Student: The target is a bacterial phytanoyl-CoA dioxygenase, and the binder is a 92-residue minibinder.

Target sequence: MKLNSEFEQFWENGYIIVREAFEKEEMQIIKRVITLQHEINQRVEDVRERILEGERPFFETIFVWNDTARHDIFAKATRSHKIMERLEFFYGDEVYVYHNKVALKYPGIIGFAYHQDYAYWYGMGNLYPDMASAFIAVDKSNKQNGCLKIIEGSHKMGRIDHVFNDGVANSEVCPDRLAVILKKLPEVHLELNAGDMVIFHCNTLHGSDDNNSKNSRIALIGTYNTKHNNPYPTNHTHPNYQPQAKVYERITEADMNALPDFELEFLDQTTDACSSL

Starting binder: GTEKVIKFLEKLRDATEEELEELSQSQEYKDVLKILMSERMFKMVSNSKYHLRILVKAFAKVAKQIKDPELLIEAAKIVVGQFMFHFFGYPF

Structure prediction before any mutation:
């Protein structure tokens, strides 16, 4: 009954909000993992220095990965049955984790312009917009710290053209077209507590405002592809479908023992990518 | 152009850890990055000592494995692509 209602909302609006999808305590554990990483602390200091020098730095992403066999705390969250079972029901197909990232919007970081994720995945070889993302709020997310904003129903337009402009963090929709879209479709700011999540379609227009607060807005973002939508071969790192075990267990302190070494993973992935040369 | 990239990568092949750290902050390295990546990518990478250090380590690792100069260029492009994907991802 609830799943049928969520199905209708997802396809009508292009997104759903799942309140308390994870416990706040689970997010506290994830946040500790994120903030205790030496690599992340160095990134935070670099950003702080740029802000003190008067820059308005772009959105910072750390820890992007696409390994389907991963067993760390991040994989435990992004392979949660709470996400994957919903997506399998929405799309009528098996799904797999395709692309993950930790999104780090610290004080002073500017937001993302409105875009569709499928504008990118289309170029990377996915023939169908049979993909979605899950935005898991690790921190409370509100207008002051740059929460997600979306345009309801925008996925129904299909994929539209994007451009890159200097001075924005990402590709964006043409401003004249965006102005027309905003007259016809409602803009919604998605304020979330830690442990809430948003699941949204790959053609849903979304972005975020600047973080003008004193508080971080950290999120864990999973992107999912459907079983029959493998990217055609190019020189990219996104995986073909492989079955993935869904996680039914809650995140606990014990999961801090299975931490990734992102630098080593990158160096190994680079070696593997070059091995066919 | 590509001759600068090849010569830099060949220099990395014999570099010590201390030399890699120094090279990660060098103008020569930044000039090579400007050849290998878009202006937008360069701005994202050059703002972080951490990213510059990790990327130069990846270049050094690949340069030790690949002797053919033309294959070094292809390897450098793969390194940049993997790096941008791994550390910056695609816009959300």
């Amino acid at each position: 009954m609830k799943l049928n209602s969520e199905f209708e909302q997802f396809w009508e609006n292009g997104y759903i909000i799942v309140r308390e999808a994870f416990e706040k305590e689970e997010m506290q554990i994830i946040k500790r993992v994120i903030t205790l990483q030496h690599e992340i602390n160095q990134r935070v200091e670099d950003v702080r220095e740029r802000i003190l020098e008067g820059e308005r730095p772009f959105f910072e992403t750390i820890f992007v990965w696409n390994d389907t066999a991963r067993h760390d705390i991040f994989a435990k969250a992004t392979r949660s049955h709470k996400i994957m079972e919903r997506l399998e029901f929405f799309y009528g197909d098996e799904v797999y984790v395709y692309h993950n990232k930790v999104a780090l919007k610290y004080p002073g970081i500017i937001g993302f312009a409105y875009h569709q994720d499928y504008a990118y995945w289309y170029g990377m070889g996915n023939l169908y917009p049979d993909m979605a993302s899950a935005f898991i709020a690790v921190d409370k997310s509100n207008k002051q710290n740059g929460c997600l904003k979306i345009i309801e129903g925008s996925h129904k337009m299909g994929r539209i053209d994007h451009v890159f402009n200097d001075g924005v963090a990402n590709s964006e929709v043409c401003p004249d077209r965006l102005a027309v879209i905003l007259k016809k479709l409602p803009e919604v700011h998605l304020e979330l507590n830690a442990g809430d999540m948003v699941i949204f379609h790959c053609n849903t227009l979304h972005g975020s405002d600047d973080n003008n607060s004193k508080n971080s807005r950290i999120a864990l973002i999973g992107t999912y592809n459907t079983k029959h939508n493998n990217p055609y071969p190019t020189n990219h790192t996104h995986p073909n479908y492989q079955p993935q075990a869904k996680v039914y267990e809650r995140i606990t302190e014990a999961d801090m023992n299975a931490l990734p070494d992102f630098e080593l993973e990158f160096l190994d992935q680079t070696t593997d990518a070059c091995s066919s040369l | 152009g590509t001759e600068k990239v090849i010569k830099f990568l060949e220099k990395l092949r014999d570099a010590t850890e201390e030399e890699l750290e120094e090279l990660s902050q060098s103008q020569e390295y930044k000039d090579v990055l400007k050849i290998l990546m878009s202006e937008r990518m360069f701005k994202m990478v050059s703002n972080s000592k951490y990213h510059l250090r990790i990327l130069v380590k990846a270049f050094a690792k690949v340069a030790k494995q690949i002797k053919d100069p033309e294959l070094l260029i292809e390897a450098a492009k793969i390194v940049v692509g993997q790096f941008m994907f791994h550390f910056f991802g695609y816009p959300f």

What is the site like?

Tutor: It includes a polar helix bearing E39, R43 and D46, a strand around V64, and a helical stretch from F262 to S275 that mixes hydrophobic and acidic side chains. The binder meets it mainly with its fifth and sixth helices. Every structure and binding outcome here is computed, with nothing measured.

Student: Each round mutates the template, the best binder so far. The first is F87Y, in helix 6, where the phenylalanine rests on target F266. What happens?

Tutor: It is predicted to strengthen binding and becomes the template. Y87 keeps F266, lies against target R43, and hydrogen-bonds to target E39 and, through backbone, T61. Tyrosine probably suits this border between oily and polar surfaces.

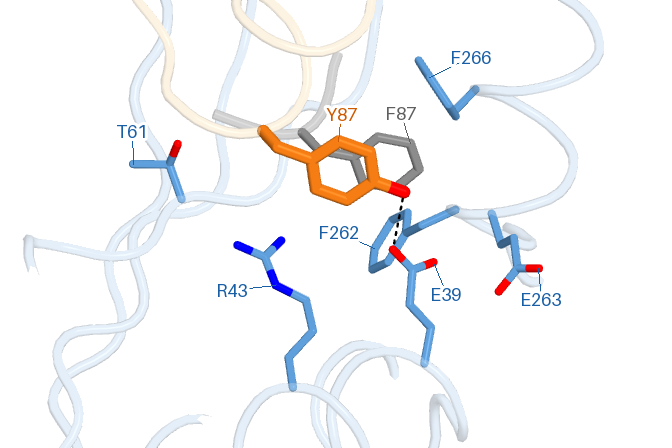
F87Y near target E39, R43, T61 and F266, with the old side chain gray, the new one orange and target residues blue. Dashes in these pictures mark polar contacts in a single prediction; the text goes by what most predictions agree on, which may be fewer bonds.

Student: What about K57H, in helix 5? The lysine forms a salt bridge with target E263.

Tutor: It is a far poorer predicted binder, with no reliable placement on the target. Histidine is shorter and mostly neutral, so it probably cannot replace that charge pairing.

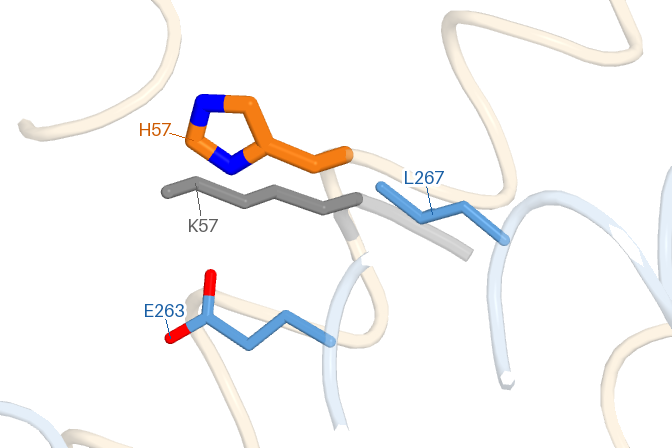
K57H beside target E263 and L267.

Student: Next come R40T, A58M and H86Q together. R40, in helix 4, touches target F164 and V168 and hydrogen-bonds to that loop's backbone. A58 and H86 both contact target F266, and H86 also bonds to the backbone of target F63.

Tutor: The calculation strongly disfavors the set and finds no trustworthy pose. Lost hydrogen bonds or crowding at position 58 could be responsible, but we cannot single out one mutation.

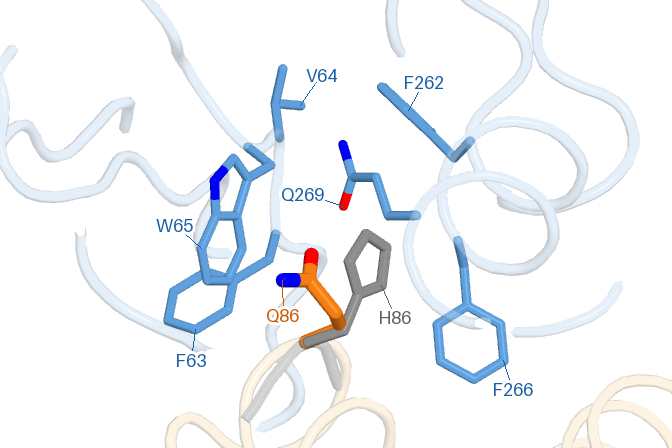
H86Q, overlaid on the template's pose, near target F63, V64 and F266.

Student: And A58N alone, changing that helix 5 alanine against target F266?

Tutor: Predicted binding weakens sharply, and the docking is again uncertain. Asparagine is larger and polar, likely a poor fit where a methyl group meets an aromatic ring.

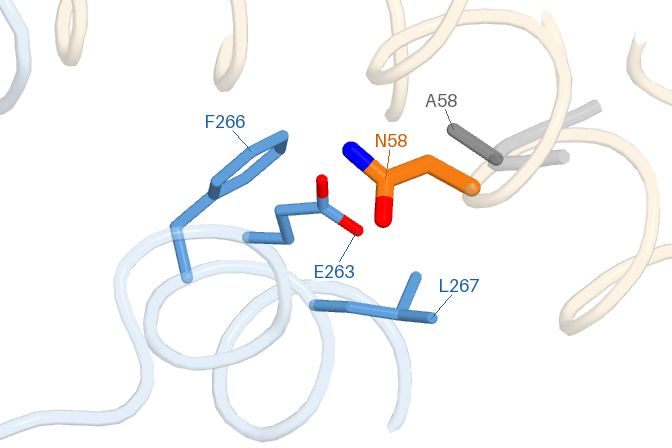
A58N with target E263, F266 and L267.

Student: How do N47T, F83I and Y90L fare together? Loop residue N47 grazes target R50 and E55, F83 in helix 6 meets target F266, and loop residue Y90 lies on target F112 and Y120.

Tutor: They give a much poorer predicted binder whose position is unresolved. Replacing aromatic rings with smaller aliphatic groups may spoil the packing, though the individual effects are unknown.

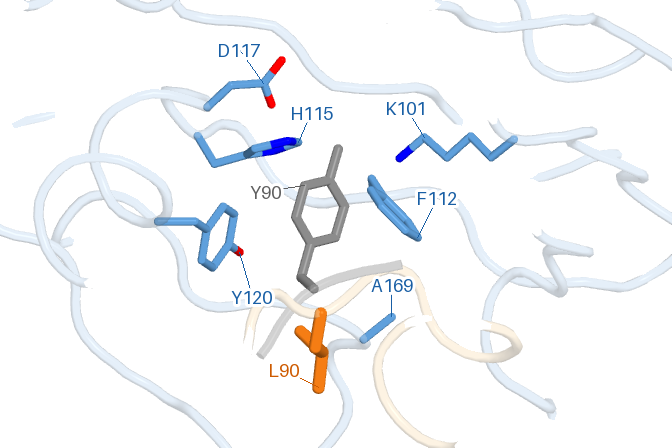
Y90L, superimposed on the template's pose, near target F112 and Y120.

Student: What of Q65K? This helix 5 glutamine hydrogen-bonds to the backbone of target T271.

Tutor: Predicted binding is essentially unchanged, so the template stays. K65 leans on T271 without the hydrogen bond, suggesting that bond is dispensable.

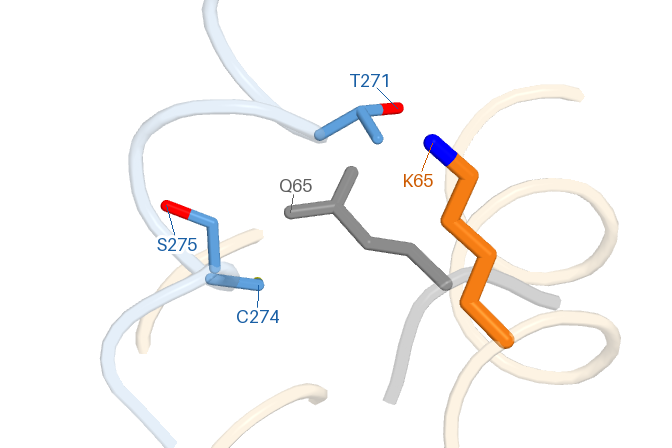
Q65K near target T271, C274 and S275.

Student: K61R is in the same helix. The lysine has a salt bridge to target D268 and touches target T271.

Tutor: This mutation is favored by the calculation and carried forward. R61 keeps the salt bridge and now lies against target L267, while binder H86 gains hydrogen bonds to target Q269 and the V64 backbone. Arginine's reach and flat end may let it serve both an acid and a hydrophobic neighbor.

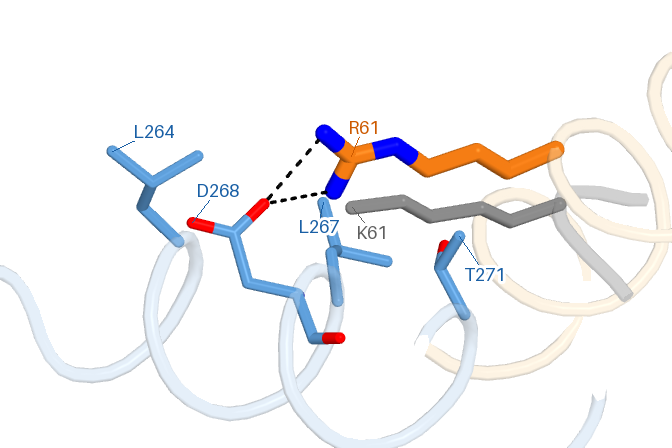
K61R among target L267, D268 and T271.

Student: Then F92P, at the binder's C-terminus, where phenylalanine only brushes target Y120?

Tutor: It is predicted to weaken binding. P92 makes no lasting contact, and binder Y90 loses its packing on target Y120. Proline may restrict the tail's shape, so even a lightly touching residue can matter.

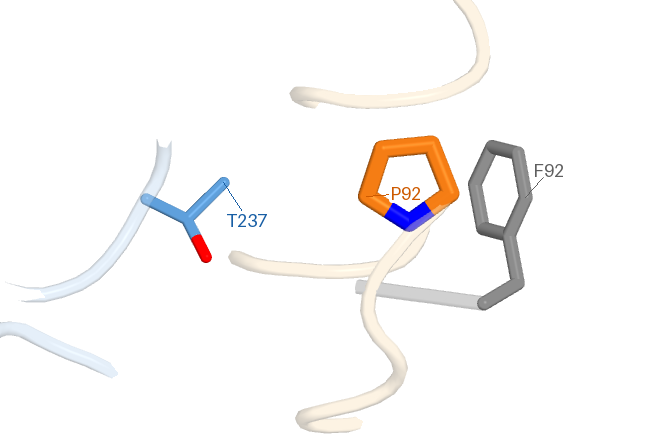
F92P with target T237.

Student: Now Y50H, K57Y and R61K, all in helix 5. Y50 lies across target E39, Q42, R43 and D46. K57 pairs with target E263, and R61 contacts target L267 and D268.

Tutor: The calculation heavily disfavors them, and the binder shifts. H50 keeps only a backbone hydrogen bond to target D46, Y57 finds no stable partner, and K61 hardly reaches the target. Binder F85 and H86 also lose target V64. Packing and charge pairing disappear together, so the cost may be shared.

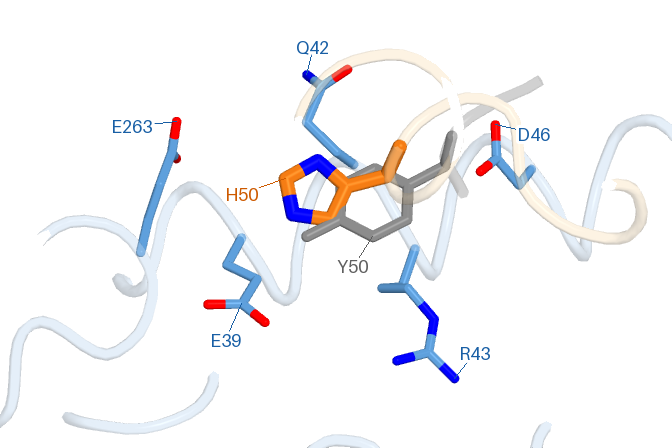
Y50H facing target E39, Q42, R43 and D46.

Student: What does Q82R do? The glutamine, in helix 6, sits against target T270 and A273.

Tutor: It makes little difference to predicted binding and is not kept. R82 only skims those residues and target F266, apparently with no acid to pair with.

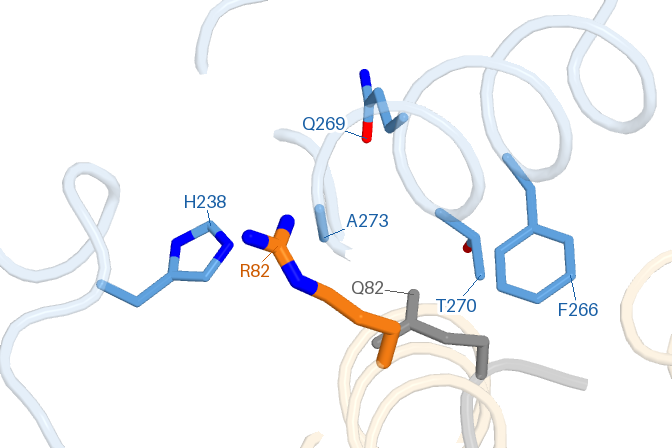
Q82R near target F266, T270 and A273.

Student: And R61S, replacing the arginine at target L267 and D268?

Tutor: That is a far poorer predicted binder. S61 just grazes target T271, and binder F85 loses its packing on target V64. Serine seems too short for the leucine and has no charge for the aspartate.

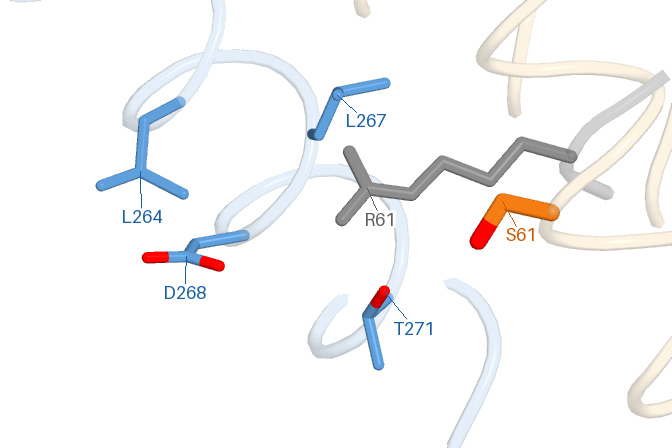
R61S beside target L267, D268 and T271.

Student: Consider N47E, R61I and H86I together. N47 lightly contacts target R50 and E55, and R61 engages target L267 and D268. H86, in helix 6, touches target F266 and hydrogen-bonds to target V64 and Q269.

Tutor: They are predicted to weaken binding greatly. E47 gains a salt bridge to target R50, but I61 contacts target L267 and T270 without pairing with D268, and I86 keeps only target F266. The lost polar contacts plausibly outweigh the new one, though no mutation is isolated.

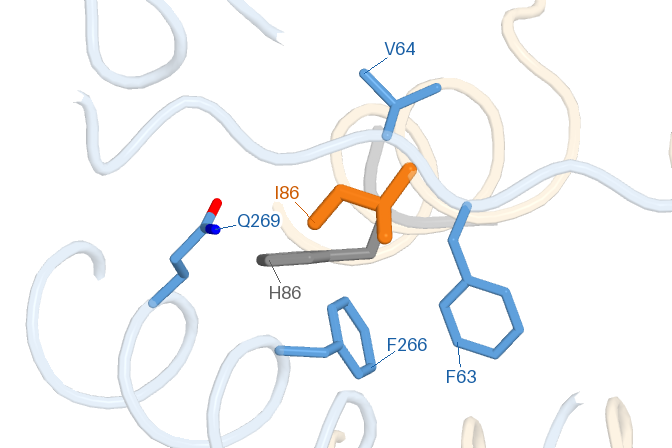
H86I near target F63, V64, F266 and Q269.

Student: What about the reversal, Y87F? In this template, the tyrosine's only steady contact is target F266.

Tutor: The calculation disfavors it. F87 still rests on F266, so the contacts do not explain the drop. Both directions of the swap nevertheless point to tyrosine.

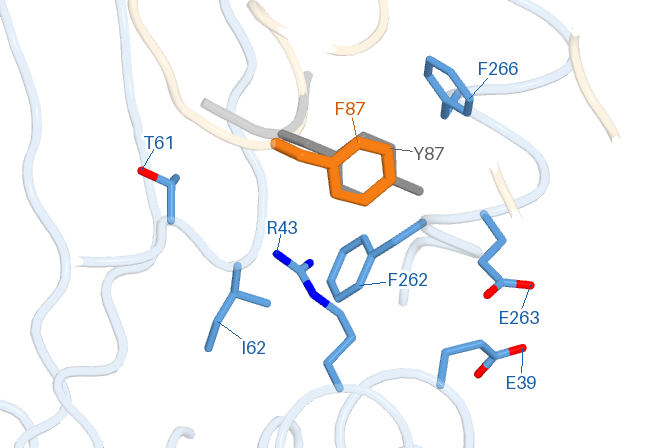
Y87F with target E39, R43 and F266.

Student: How about S46K, L71K and F85Y? Loop residue S46 has no consistent target contact. In helix 6, L71 touches target L277, and F85 lies against target V64, N66, T237 and H238.

Tutor: The combination is a better predicted binder and becomes the template. K46 stays unengaged, and K71 still touches target L277. Y85 keeps target V64 and H238 and adds packing and a hydrogen bond with target H99. That hydroxyl is a plausible contributor, but the gain belongs to the set.

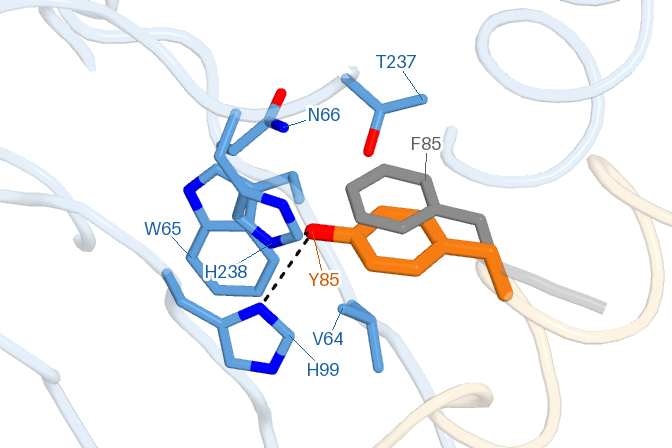
F85Y among target V64, N66, H99 and H238.

Student: Which design is best overall?

Tutor: That one, carrying S46K, K61R, L71K, F85Y and F87Y. It is a far better predicted binder than the start, with a confidently modelled interface.

Final binder: GTEKVIKFLEKLRDATEEELEELSQSQEYKDVLKILMSERMFKMVKNSKYHLRILVKAFARVAKQIKDPEKLIEAAKIVVGQFMYHYFGYPF

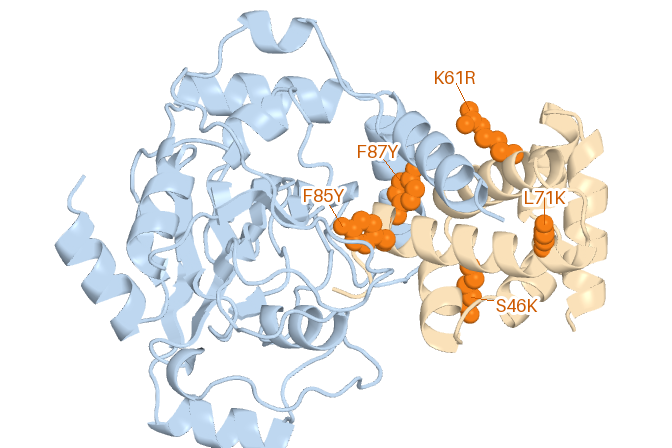
The final complex, with the target pale blue, the binder pale orange and side chains that differ from the start as orange spheres.

Student: So what does this target want?

Tutor: The predictions favor hydrophobic packing around target F266, from binder I54, a small A58, and the rings of F83, H86 and Y87. At binder position 87 they prefer tyrosine to phenylalanine. At 61 they prefer arginine, spanning target L267 and D268, and at 57 lysine over histidine, although its salt bridge to target E263 is not evident in the final model.

Binder Y50 on the polar helix, H86 at the target V64 backbone and Y85 by target H99 also carry the modelled interface, but they change only in combinations, so the case for each is less direct. Binder positions 65 and 82 tolerate the basic residues tried. The predictions argue against asparagine at 58, serine at 61 and proline at 92, and against sets that strip away aromatic packing or existing salt bridges.